# Designing a minibinder for methylated-DNA--protein-cysteine methyltransferase

Target, from Microbacteriaceae: MPPLPPEDGSDVDDLGFVRLDSPIGRIEIITRHFAVERVVVAERDLLPHDDLDERPDPLLHAARRQLTDYFSGHRRRFDLPLRMTGTIFQRSVWSALSEVGWGETTTYGRLGGAIGSPQAGRAVGGAVAANPLPLLVPCHRVLGRTGGVTGYTVGRGVETKQWLLRHEGIVYREGPVPVT

Starting minibinder: MKKYKHDKEGKYIQLIDGDKAYNAPQLESDPNLYILFSYKKIPGTEDWEVVEKKIITREELIKLLN

The predicted pose of the binder on its target:
Amino acid sequence: MPPLPPEDGSDVDDLGFVRLDSPIGRIEIITRHFAVERVVVAERDLLPHDDLDERPDPLLHAARRQLTDYFSGHRRRFDLPLRMTGTIFQRSVWSALSEVGWGETTTYGRLGGAIGSPQAGRAVGGAVAANPLPLLVPCHRVLGRTGGVTGYTVGRGVETKQWLLRHEGIVYREGPVPVT
Amino acid sequence: MKKYKHDKEGKYIQLIDGDKAYNAPQLESDPNLYILFSYKKIPGTEDWEVVEKKIITREELIKLLN
Repeated sequence: MPPLPPEDGSDVDDLGFVRLDSPIGRIEIITRHFAVERVVVAERDLLPHDDLDERPDPLLHAARRQLTDYFSGHRRRFDLPLRMTGTIFQRSVWSALSEVGWGETTTYGRLGGAIGSPQAGRAVGGAVAANPLPLLVPCHRVLGRTGGVTGYTVGRGVETKQWLLRHEGIVYREGPVPVT
Repeated sequence: MKKYKHDKEGKYIQLIDGDKAYNAPQLESDPNLYILFSYKKIPGTEDWEVVEKKIITREELIKLLN
């Protein structure tokens, strides 16, 4: 097997990040290991690297443009290299979640079924909540069994999830918890 | 994971090898496959866009880098 040419740059991981304003608050896109590794939506207008100048590269410029286009209504799919750091189970959930397209939804039970773990609804919920890449991995598209919005860990929580669902034209159930 | 920068004809080329952390399961099982992402600067701006995403072999990668 012939040797590959030397890598461009060093073997040291490069930390990169950019910021943007959005209808759901300030957002920071963070790269490590040459892919988008984290997306942060500010809860209280603070982002992890606000004390530093941005560190963009062509990937980060493209990522910011894709998110800007998404919020303006001109993009429904993202096409970026993602690094999903987590357990095998978490990555299985996030990969299945990545297949849920714009304007579509799933449930925790359906995600469990999709990864061969139909009885793992609570564990699936934990993995969805731990998603490091909101928007790019569409955790907002996961609804409760009856179509309700029961929680969200991104930005201002349920309010942010509801905004995203409305932005994508998704009908969801509002109001009181259904009686059994 | 490996990254190769190659500014040919105004492009920035990024190459990603197999890694269980990526959203490309076929690469996790084949060490001879890579994902190529190509970016091109949008004229008159500081922005870049993705112009290509494809899976390539190690042989294709070596040919590309020579």

All structures and binding effects described here are computed predictions, not measurements.

## Round 1: A21→E/Y22→L/K53→M

Q: Binder A21 meets target R83 and M84's backbone, Y22 touches target L82, and K53 salt-bridges target D79. What follows from replacing them?

A: The calculation strongly disfavors the combination and finds no reliable binding mode. Methionine cannot keep the salt bridge, although any of these mutations could be responsible.

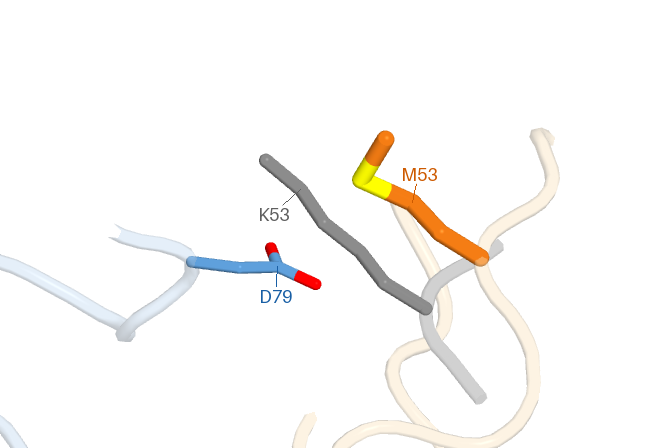
K53→M near target D79, overlaid on the earlier pose, with the old side chain gray, the new orange and the target blue. Here and below, any dashes link polar atoms that lie close in one sampled model; only those that persist from model to model count as bonds in the text.

## Round 2: K5→W/K20→R/F37→L

Q: Binder K5 makes a backbone hydrogen bond with target D8, K20 has no consistent partner, and F37 rests against target L80 and P81. How do these replacements fare?

A: They are predicted to be severely damaging, leaving the complex uncertain. Leucine may cover the L80–P81 loop less well than a flat ring, but its effect is not isolated.

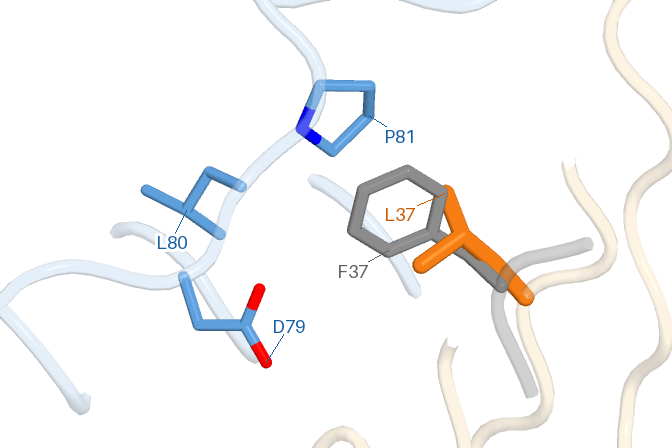
F37→L beside target D79, L80 and P81.

## Round 3: F37→E/Y39→L/I62→L

Q: Besides F37, this round changes binder Y39, against target P58, L59 and A62, and binder I62, against target P2. What happens?

A: The set is heavily disfavored by the calculation, with no dependable placement. Two aromatic rings disappear, and glutamate would bring negative charge near target D79, both plausible costs.

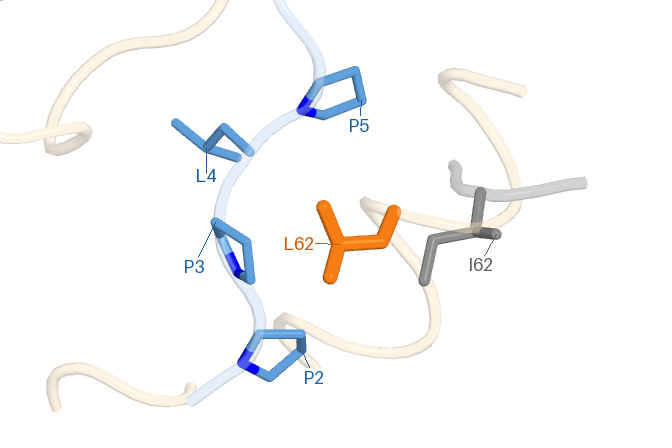
I62→L beside target P2, P3, L4 and P5.

## Round 4: Q14→I/F37→K/E49→W

Q: Binder Q14 hydrogen-bonds to target F34's backbone, F37 covers target L80 and P81, and E49 grazes target A62. What do these mutations do?

A: Severe damage is predicted, and the binder finds no convincing position. Isoleucine cannot make glutamine's hydrogen bond, and lysine probably suits the nonpolar patch poorly.

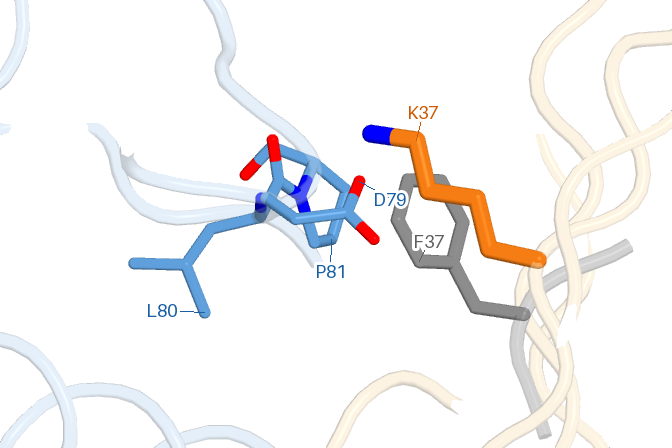
F37→K near target D79, L80 and P81, superimposed on the earlier pose.

## Round 5: Y39→F

Q: Binder Y39, on the fourth strand, lies against helical target residues P58, L59 and A62. Does removing its hydroxyl matter?

A: It is predicted to be highly advantageous and becomes the baseline. F39 keeps L59 and A62 but leaves P58, and the binder shifts. Binder Y4 gains a hydrogen bond to target P5's backbone, and H6 reaches target L4 and E7. Binder Y12 leaves target P58, while K3 and Q14 lose their earlier interactions with target F34. The hydroxyl probably fit this nonpolar surface poorly.

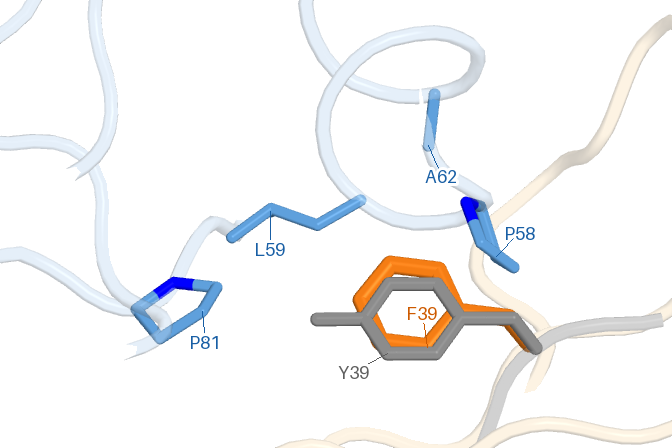
Y39→F among target P58, L59, A62 and P81.

## Round 6: I16→F/E59→W/L65→E

Q: In the new baseline, binder I16 touches target P58, E59 brushes target P2, and L65 meets target P5. How does this combination compare?

A: The calculation strongly disfavors it. The replacements all contact those same prolines, and binder N32 reaches target M1, but hydrogen bonds from binder Y4 to target P5 and binder Q14 to target D57 vanish. Added bulk, or charge against proline, may disturb the fit.

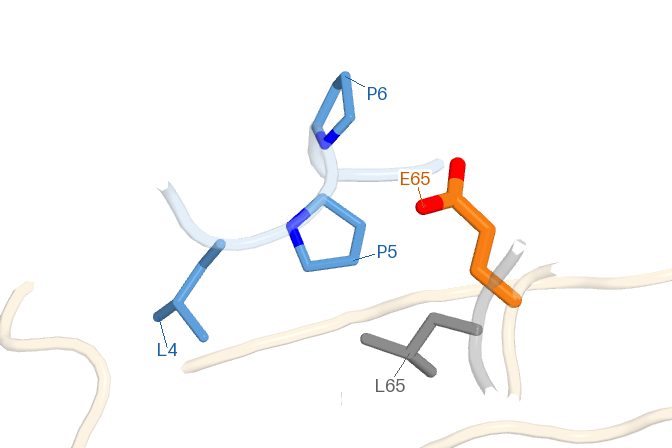
L65→E beside target L4, P5 and P6.

## Round 7: Y12→K/F39→H/R58→F

Q: Binder Y12 now touches target H33, A35 and R83, and F39 touches target L59 and A62. Binder R58 lies along target M1, P2 and L4, hydrogen-bonding to P2's backbone. What is the result of exchanging them?

A: The exchange is predicted to be very damaging, with no trustworthy complex. Possible causes include lysine repelling R83, histidine restoring polarity at 39, and phenylalanine forfeiting arginine's hydrogen bond.

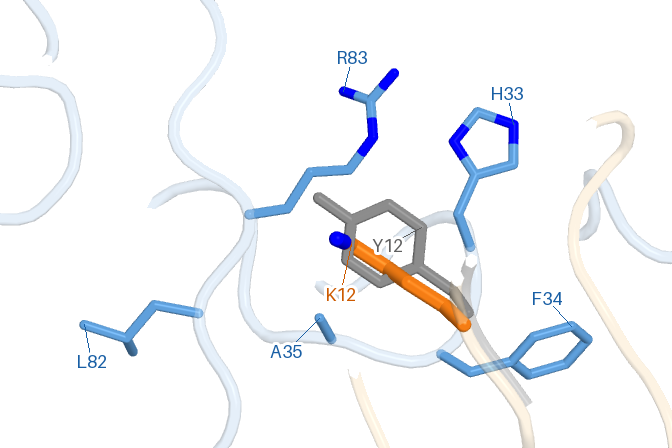
Y12→K near target H33, F34, A35, L82 and R83.

## Round 8: E49→Y

Q: Binder E49 only skims target A62 and R65. What does a ring do here?

A: It is disfavored by the calculation. Tyrosine still just grazes A62, while binder I42 loses contact with target R65. Removing negative charge near that arginine may also hurt.

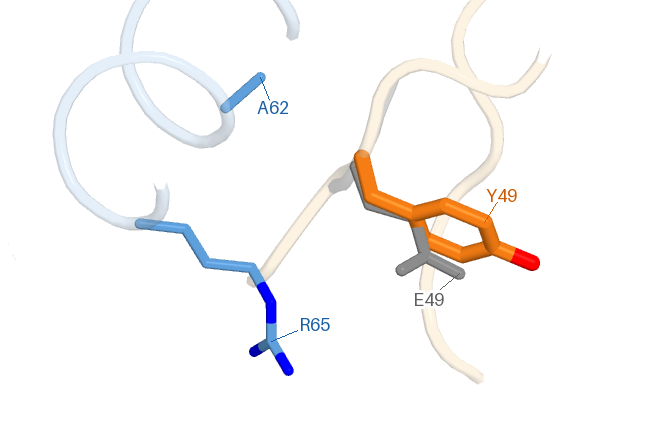
E49→Y near target A62 and R65.

## Round 9: L65→V

Q: Binder L65, near the helix's end, rests on target P5. Does its size matter?

A: Valine is predicted to be tolerated, without displacing the baseline. It retains P5, and binder I13 picks up target L4. A smaller nonpolar group apparently suffices.

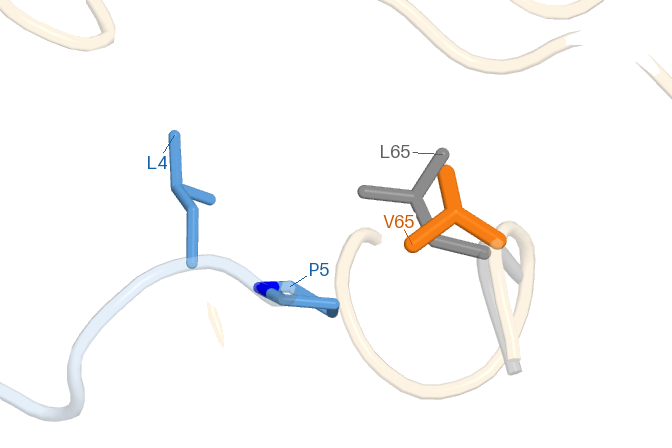
L65→V beside target L4 and P5.

## Round 10: K3→E

Q: Binder K3 makes only glancing contact with target D8. What does reversing its charge do?

A: The calculation is essentially indifferent, so K3 stays. Glutamate is similarly peripheral, probably too exposed for its charge to count.

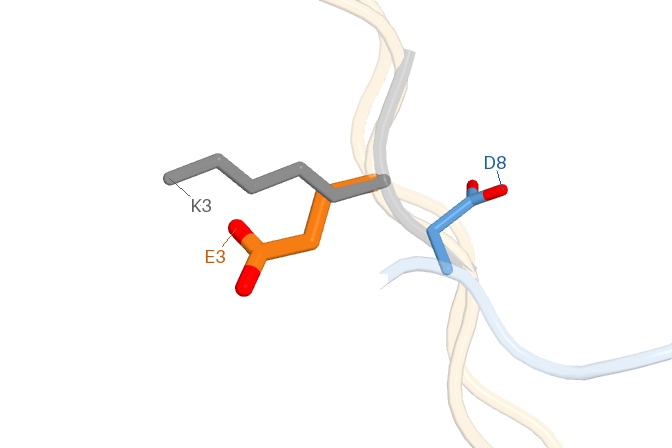
K3→E near target D8.

## Round 11: K5→R/H6→R/P25→V

Q: Binder K5 now touches target F34, H6 touches target L4 and E7, and P25 touches target P81. How do two arginines and a valine compare?

A: Together they are predicted to be advantageous and become the baseline. Those contacts persist, and R6 adds a backbone hydrogen bond with E7. Arginine may complement this acidic loop, and valine may suit the binder's strand better than proline, but their contributions cannot be separated.

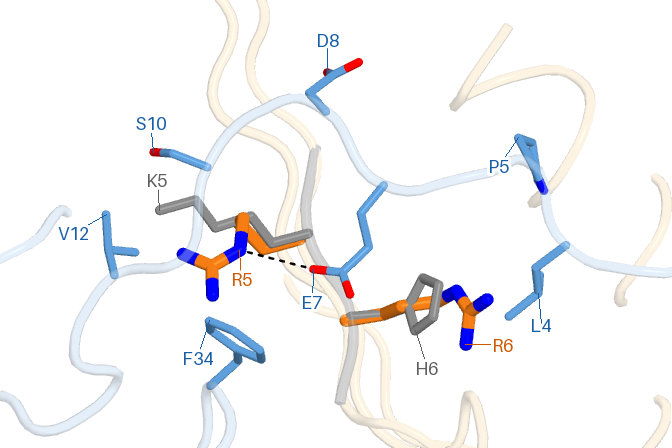
H6→R and K5→R near target L4, E7, D8 and F34.

## Round 12: Y4→S/R5→D/E28→L

Q: Binder Y4 lies along target P5, P6 and E7, with hydrogen bonds to P5 and D8. Binder R5 touches target F34, and E28 salt-bridges target R91. What follows from changing them?

A: The predicted damage is large. Aspartate keeps F34, but serine and leucine have no lasting partners. Binder R6 loses target L4 and its hydrogen bond to E7, and binder N23 leaves target L59. Losing tyrosine's ring and the salt bridge probably loosens the interface.

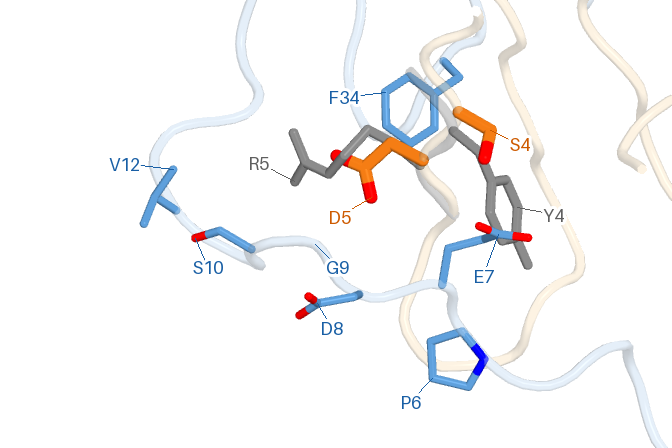
Y4→S and R5→D near target P6, E7, D8 and F34.

## Round 13: F37→N/D47→W/W48→I

Q: Binder F37 spans target D79 to P81, D47 salt-bridges target R65, and W48 lies against target P58 and H61. How does this rearrangement fare?

A: It is strongly disfavored by the calculation, which yields no credible docking. Removing both aromatic contacts and a charge pair offers several possible explanations.

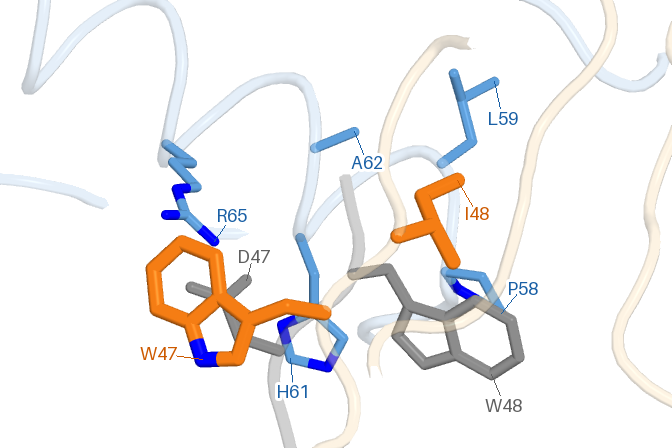
W48→I and D47→W near target P58, H61 and R65.

## Round 14: N66→Q

Q: The binder's last residue, N66, brushes target P5. What does lengthening it do?

A: The mutation is predicted to be tolerated but brings no clear gain and is not kept. Glutamine has no regular partner, suggesting this end contributes little.

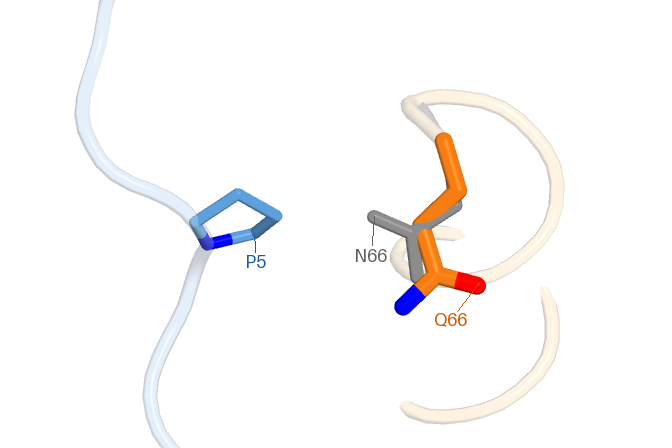
N66→Q near target P5.

## Round 15: N23→Q/Y34→W/E46→K

Q: Binder N23 hydrogen-bonds to target F34's backbone and touches target L59 and P81. Binder Y34 grazes target L4, and E46 makes a backbone hydrogen bond with target H61. What do these replacements bring?

A: The calculation disfavors them. Both hydrogen bonds survive, binder W34 and L61 engage target L4, and binder D7 pairs with target R83, but Q23 loses P81. The contacts alone do not clearly explain the decline.

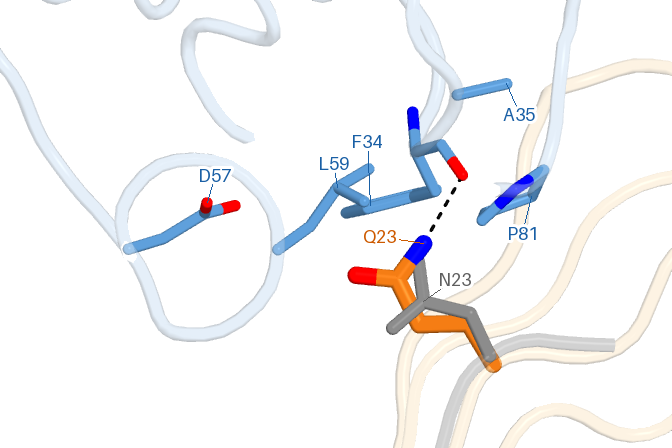
N23→Q among target F34, A35, D57, L59 and P81.

## The resulting design

The best design, from round 11, carries K5→R/H6→R/P25→V/Y39→F and is strongly favored over the start, with a confidently predicted interface.

Final sequence: MKKYRRDKEGKYIQLIDGDKAYNAVQLESDPNLYILFSFKKIPGTEDWEVVEKKIITREELIKLLN

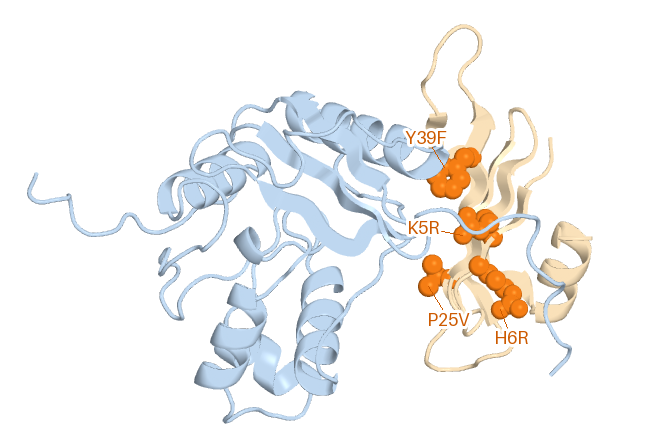
The final complex, with the target pale blue, the binder pale orange and mutated side chains as orange spheres.

## What this target wants

The predictions most clearly favor phenylalanine over tyrosine at binder position 39, against target L59 and A62. They also support keeping aromatic F37 on target L80 and P81, W48 on P58 and H61, Y12 near H33, and Y4 along the N-terminal loop, although these were changed only in combinations. R5, R6 and V25 are favored as a group.

The modelled interface also uses binder Q14, N23 and R58 for hydrogen bonds, and nonpolar I62 and L65 against the target's N-terminal prolines. Binder E28, D47 and K53 pair with target R91, R65 and D79, respectively.

The predictions discourage tyrosine at binder position 49 and combinations that strip aromatic contacts or break charge pairs. They leave room for glutamate at 3, valine at 65 and glutamine at 66.